The target is an LprI family lysozyme inhibitor protein from Enterobacteriaceae.

Target sequence: MKLNSCAVIFLAFLLPTKVWAELSQGSESDMCYQQNNDDYHRAHKCLTQKKNQIFTQYKMIVGDVNTRILKNYDGPVFKSEHPDLTVGTVYSKYFLESQKDWEKYREKICLGVASEIGEDTYDYQPAIDQCEINLTKRHIDEIKIMGVLSVQ

Starting minibinder sequence: EEPIPLFSIRIDGRRYRLFRQGDDLYLIEVGSDEPVRVEDAAELLALGPASFSAPVRAFLRQYLRSQ

Every structure here is computed, and every effect on binding is a call made from the modelled interface, not a measurement.

We begin with tryptophan in place of the binder's Ser8 and arginine in place of Ser53. Ser8, on the first strand, lies against the target's Ile117 and hydrogen-bonds through its backbone to Asp123, which Ser53 grazes from a loop. The variant is predicted to impair binding. It has no reliable placement on the target, perhaps because the larger side chains lack room, so the starting design remains the parent sequence.

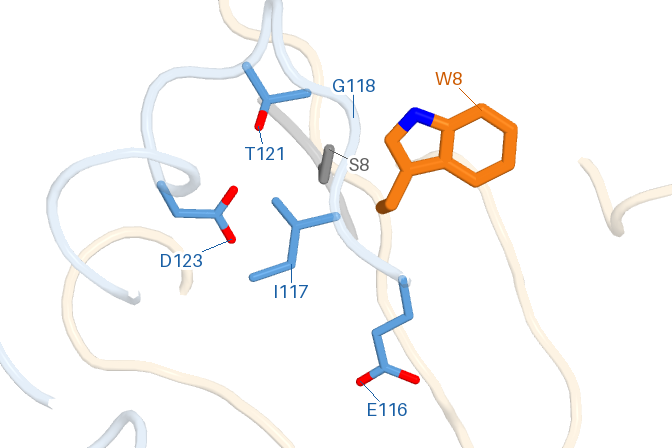
Tryptophan in place of Ser8 near Glu116, Ile117 and Asp123, with the old side chain gray, the new one orange and target residues blue. These views use one predicted model apiece and draw its polar contacts as dashes; only those that persist from model to model count as bonds in the text.

Now take tyrosine in place of Glu2, histidine in place of Pro5 and glycine in place of Ala58. Glu2 hydrogen-bonds to the target's His41 and Tyr122, Pro5 rests on Tyr122, and Ala58, in the binder's second helix, meets target Tyr33 and Asp38. Together these changes are predicted to impair binding, and we drop them. No clear complex emerges; losing a proline and gaining a glycine may loosen both contact regions.

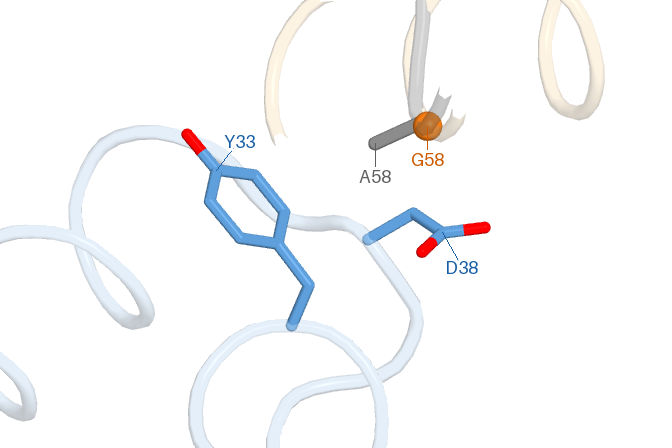
Glycine in place of Ala58, laid onto the parent's pose beside target Tyr33 and Asp38.

Next we combine tryptophan in place of Ser8 and arginine in place of Ser53 with alanine in place of Val56, a helix residue that only brushes the target's Asp123. This is predicted to improve binding greatly, and it becomes the parent sequence. Trp8 spreads across target Glu116, Ile117, Gly118 and Thr121, hydrogen-bonds to the Glu116 backbone and keeps the backbone bond to Asp123. Arg53 forms salt bridges with Glu116 and Asp123, hydrogen-bonds to Ser24 and leans on Ile117.

Notice that only Ala56 separates this from our first variant, yet it makes no steady target contact. The smaller side chain probably lets the binder settle so that the aromatic ring and the positive charge can reach this acidic surface.

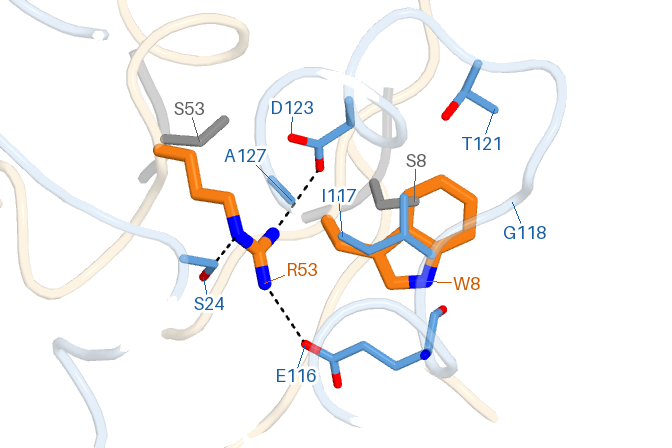
Tryptophan in place of Ser8 and arginine in place of Ser53, with target Ser24, Glu116, Ile117, Thr121 and Asp123.

From there we try serine in place of Pro49, phenylalanine in place of Pro55 and arginine in place of Ala58. The backbone of Pro49 hydrogen-bonds to the target's Gln25, Pro55 sits against Tyr33 and Pro126, and Ala58 touches Tyr33 and Asp38. The variant is predicted to impair binding severely and is set aside. Its position is unresolved, but bulky groups on this close-fitting helix face could hold the binder away.

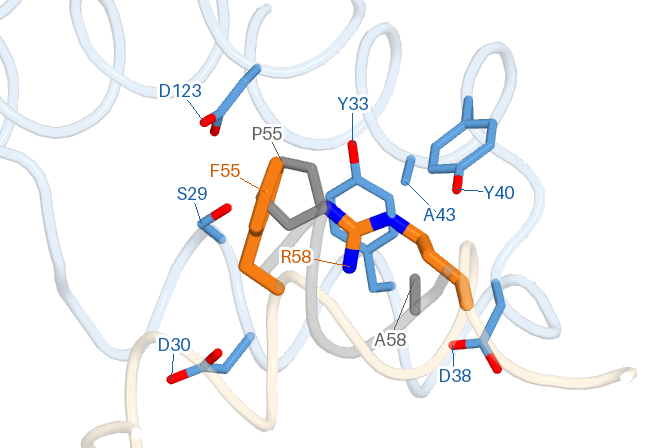
Phenylalanine in place of Pro55 and arginine in place of Ala58, laid onto the parent's pose near target Tyr33, Asp38 and Asp123.

Consider tyrosine in place of Leu6, proline in place of Phe7 and asparagine in place of Phe52. Leu6 contacts the target's Thr121, Phe7 lies against Tyr40, Tyr122 and Asp123, and Phe52 skims Gln25. Again the changes are predicted to impair binding heavily, so the parent sequence stands. There is no dependable pose, though proline is a plausible cause: it removes an aromatic ring and a backbone hydrogen-bond donor from the strand.

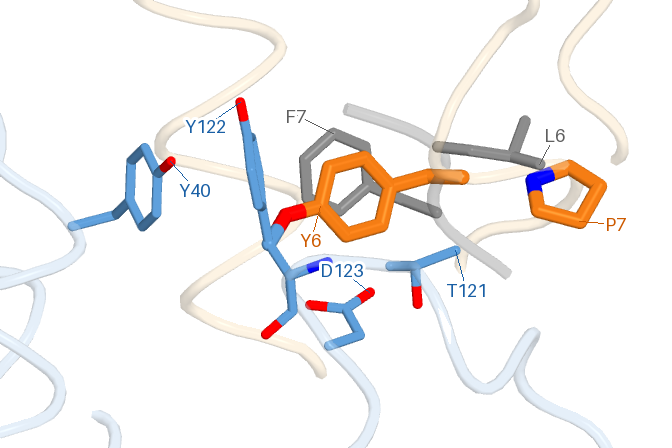
Tyrosine in place of Leu6 and proline in place of Phe7, near target Tyr40, Thr121, Tyr122 and Asp123.

Then come leucine in place of Ile11, a strand residue with no lasting target contact, and valine in place of Phe52, the loop residue skimming the target's Gln25. The pair is predicted to improve binding, and we carry both forward. Neither new side chain holds on to the target. Elsewhere, the binder's Leu6 regains a backbone hydrogen bond with target Tyr122 and meets Asp120, Trp8 settles against Asp123, and Glu2 lets go of His41 and Tyr122. The benefit looks indirect, and we cannot assign it to either change.

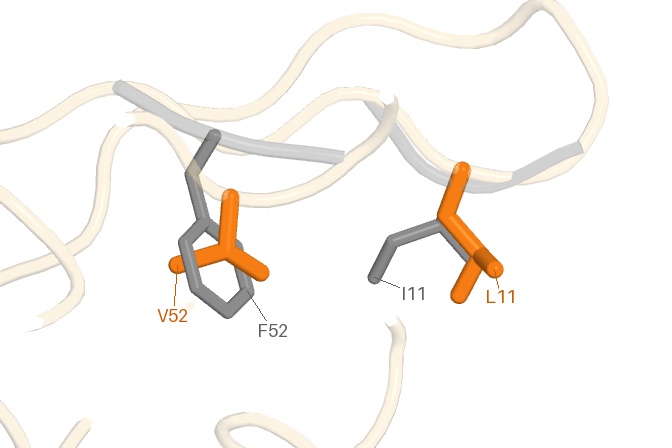
Leucine in place of Ile11 and valine in place of Phe52, with the old binder laid onto the new pose and no target residue close enough to draw.

On this parent sequence we put methionine in place of Ala50, asparagine in place of Arg53 and methionine in place of Pro55. Ala50 grazes the target's Gln25. Arg53 now pairs with Glu22 while still meeting Ser24 and Ile117, and Pro55 nestles among Tyr33, Tyr122, Asp123 and Pro126. This combination is predicted to impair binding sharply and is discarded. The binder finds no convincing seat, possibly because asparagine lacks arginine's reach and charge, and methionine lacks proline's compact shape.

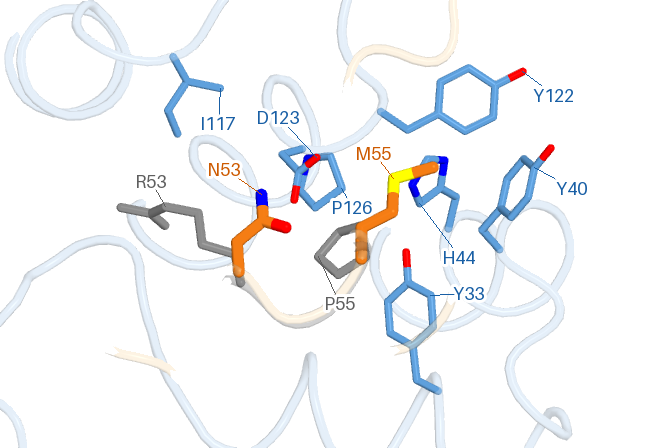
Asparagine in place of Arg53 and methionine in place of Pro55, laid onto the parent's pose near target Tyr33, Ile117, Tyr122 and Pro126.

What about phenylalanine in place of Trp8, lysine in place of Arg15 and leucine in place of Ala56? Trp8 covers the target's Glu116 to Gly118, Thr121 and Asp123. Arg15, on the second strand, hydrogen-bonds to the Glu116 backbone, and Ala56 now bonds through its own backbone to Asp123. The variant is predicted to impair binding greatly, and we leave it. Phe8 no longer reaches Gly118 or Thr121, and both Lys15 and Leu56 lose those hydrogen bonds. The binder's Gln62 picks up target Asn37, but that apparently cannot offset a smaller ring and possible crowding at position 56.

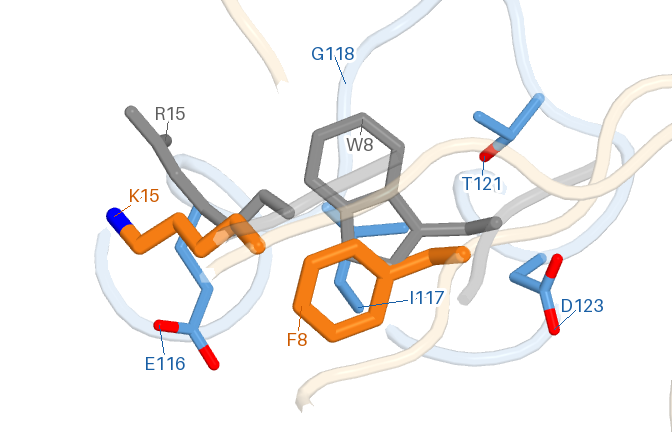
Phenylalanine in place of Trp8 and lysine in place of Arg15, beside target Glu116, Ile117, Gly118 and Thr121.

We turn to tyrosine in place of Leu6, threonine in place of Trp8 and serine in place of Ala50. Leu6 touches the target's Asp120 and Thr121 and pairs backbones with Tyr122, Trp8 covers the patch around Ile117, and Ala50 brushes Gln25. These changes are predicted to impair binding and are not kept. Tyr6 retains only Thr121, Thr8 only the backbone bond to Asp123, and Ser50 stays marginal. Threonine is probably too small to cover the surface that tryptophan did.

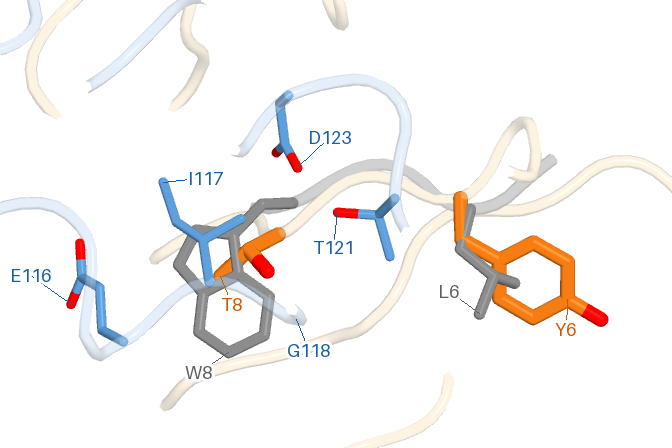
Threonine in place of Trp8 and tyrosine in place of Leu6, with the old binder laid onto the new pose near target Ile117, Thr121 and Asp123.

Now for methionine in place of Arg10 and leucine in place of Arg17, both on the binder's strands. Arg10 lightly touches the target's Glu116, and Arg17 forms a salt bridge with Asp120. This pair is predicted to impair binding strongly, leaving the parent sequence unchanged. The modelled arrangement is uncertain, but removing positive charges opposite acidic residues would be expected to reduce attraction.

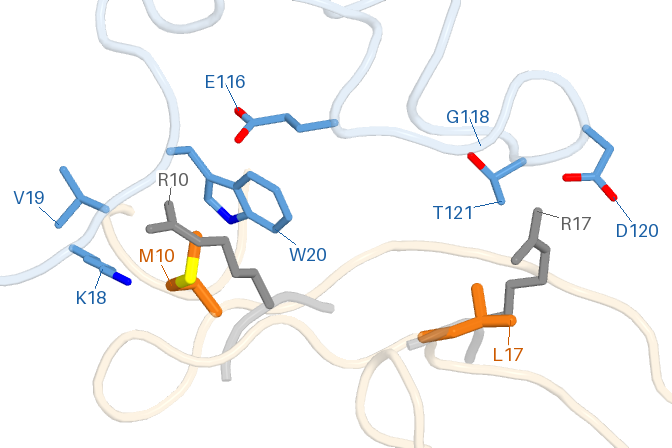
Methionine in place of Arg10 and leucine in place of Arg17, near target Glu116, Asp120 and Thr121.

Another variant has valine in place of Leu6 and alanine in place of Arg17, residues that both meet the target's Asp120, with Leu6 also holding Thr121 and Tyr122. Shortening them is predicted to impair binding by a wide margin, so we move on without it. The binder shifts, and neither new residue keeps a steady contact. Their predecessors may together anchor it to this target loop.

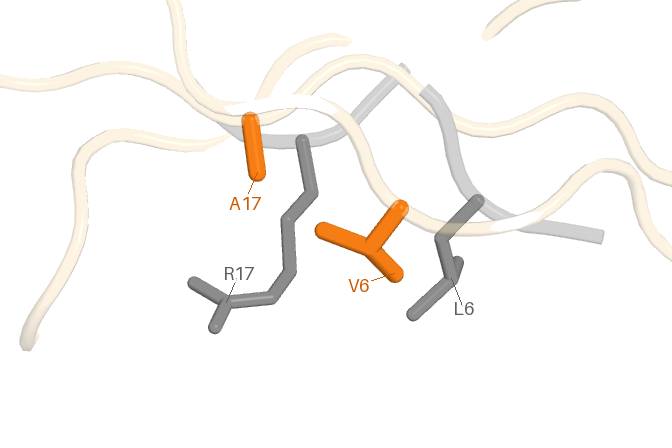
Valine in place of Leu6 and alanine in place of Arg17, with the old binder laid onto the new pose and no target residue near enough to show.

We return to tyrosine in place of Leu6 and threonine in place of Trp8, both along the target loop containing Thr121. This time we add serine in place of Pro55, whose ring fits among target Tyr33, Tyr122, Asp123 and Pro126. The set is predicted to impair binding severely and is dropped. Tyr6 keeps its backbone pairing, but Thr8 again loses tryptophan's broad contact. Ser55 touches Tyr33 and hydrogen-bonds to Asp123 while giving up Tyr122 and Pro126. The predicted loss exceeds that of the matching variant with serine at position 50, suggesting that a hydrogen bond cannot replace proline's fit.

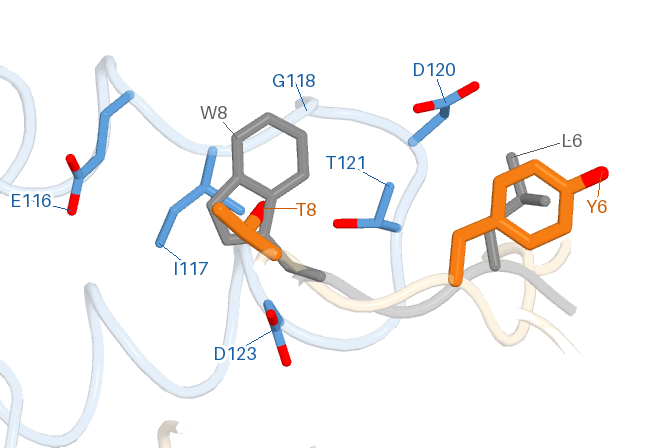
Threonine in place of Trp8 and tyrosine in place of Leu6, beside target Glu116, Ile117, Asp120 and Thr121.

Next are serine in place of Gly48, lysine in place of Ala50 and phenylalanine in place of Tyr63. Loop residue Gly48 and helix residue Tyr63 make no steady target contact, and Ala50 just grazes the target's Gln25. The three together are predicted to improve binding, giving us a new parent sequence. The new residues are no more engaged than the old, although the binder's Pro5 now reaches target Tyr40. The contacts do little to explain this result.

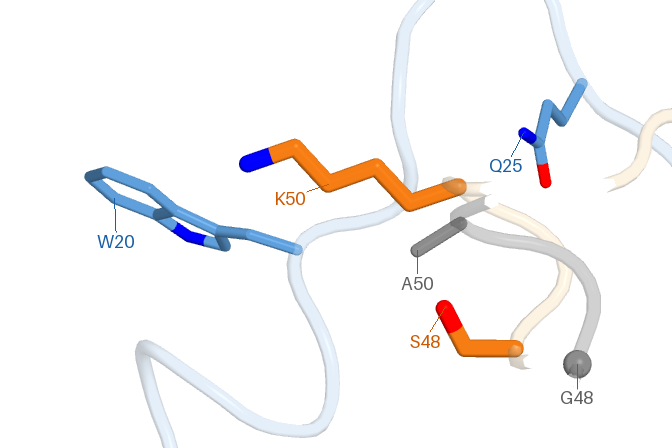
Lysine in place of Ala50 and serine in place of Gly48, near target Trp20 and Gln25.

To that we add tyrosine in place of Leu6, leucine in place of Ala56 and proline in place of Ala58. Leu6 lies along the target's Asp120 to Tyr122, Ala56 makes its backbone bond to Asp123, and Ala58 skims Tyr33 and Asn37. The variant is predicted to impair binding greatly and is not retained. No trustworthy pose appears; proline may disrupt the helix, and leucine may again crowd position 56.

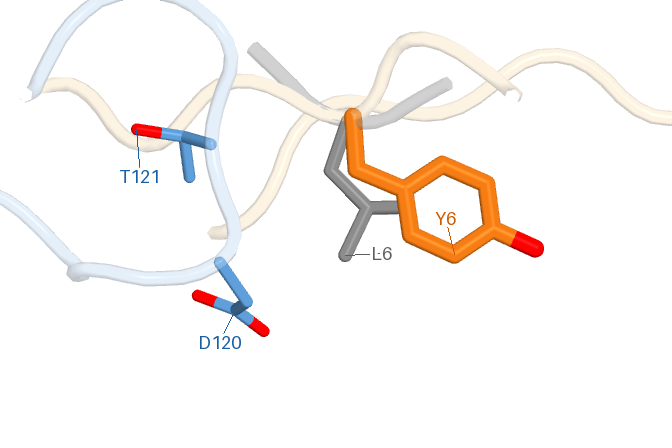
Tyrosine in place of Leu6, laid onto the parent's pose beside target Asp120 and Thr121.

Take histidine in place of Arg14, proline in place of Arg53 and arginine in place of Pro55. Arg14, on the second strand, has no stable target contact. Arg53 engages the target's Glu22, Ser24 and Ile117, and Pro55 fills the space by Tyr33 and Pro126. These changes are predicted to impair binding drastically, so the parent sequence stays. Placement is again uncertain, but the swap probably sacrifices a salt bridge and forces a long, charged chain into a snug site.

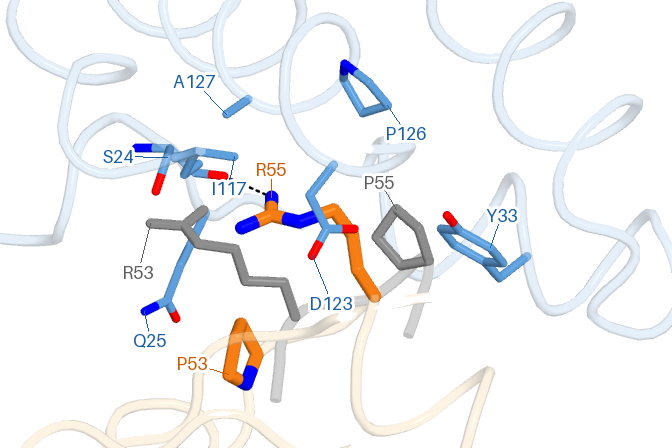
Proline in place of Arg53 and arginine in place of Pro55, near target Ser24, Tyr33, Ile117 and Pro126.

We also try methionine in place of Phe7, lysine in place of Arg15 and serine in place of Ala58. Phe7 rests on the target's Tyr40 and Tyr122, Arg15 bonds to the Glu116 backbone, and Ala58 brushes Tyr33 and Asn37. The variant is predicted to impair binding and is set aside. Met7 still touches both tyrosines, and Ser58 adds hydrogen bonds to the Tyr33 and Asn37 backbones. However, Lys15 barely reaches Glu116, and the binder's Pro5 loses Tyr40, which its Phe59 and Gln62 now meet. The lost aromatic ring and arginine bond may outweigh the additions.

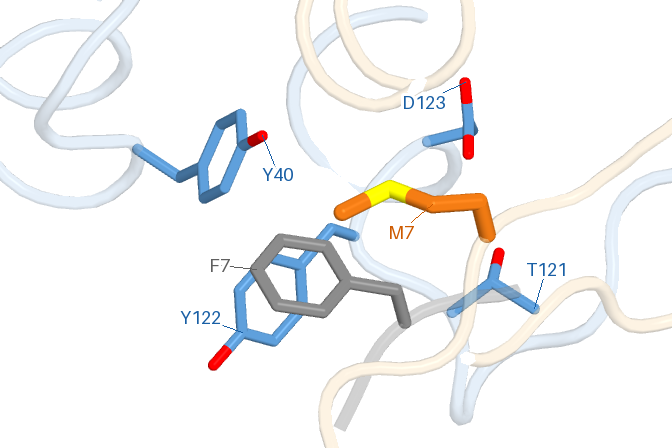
Methionine in place of Phe7, beside target Tyr40 and Tyr122.

The best design overall is therefore the parent sequence carrying Trp8, Leu11, Ser48, Lys50, Val52, Arg53, Ala56 and Phe63. It has a confidently modelled interface and is predicted to bind far better than the start.

Final sequence: EEPIPLFWIRLDGRRYRLFRQGDDLYLIEVGSDEPVRVEDAAELLALSPKSVRAPARAFLRQFLRSQ

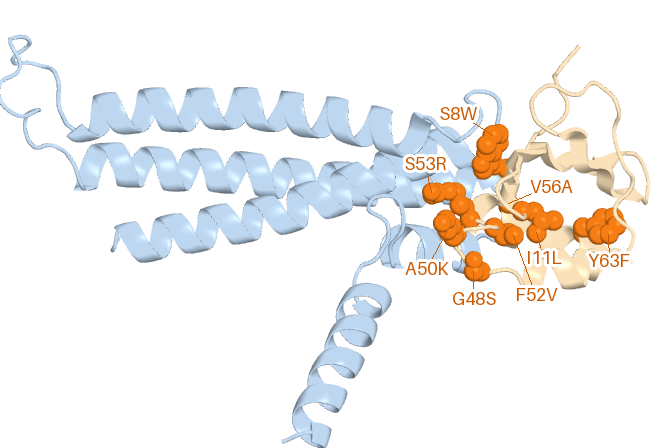
The final complex, with the target pale blue, the binder pale orange and side chains that differ from the start as orange spheres.

So what does this target want? The predictions favor a binder that lies along its Glu116 to Asp123 stretch. Leucine at binder position 6 pairs backbones with target Tyr122, Pro5 and Phe7 rest against target Tyr40 and Tyr122, and a broad tryptophan at position 8 covers the patch around Ile117. They favor arginines around that core: binder positions 10 and 15 face target Glu116, 17 faces Asp120, 53 faces Glu22 and 65 faces Asp38. On the helix they favor compact residues, with Ala54 and Pro55 against target Tyr33 and alanine at 56 allowing a close approach to Asp123.

They disfavor smaller residues at position 8, tyrosine or valine at 6, bulk at 55 and 56, proline at 7 or 58, and loss of the arginines at 15, 17 and 53. Because the changes came in groups, most of these preferences are inferences, and only alanine at 56 is isolated by a direct comparison.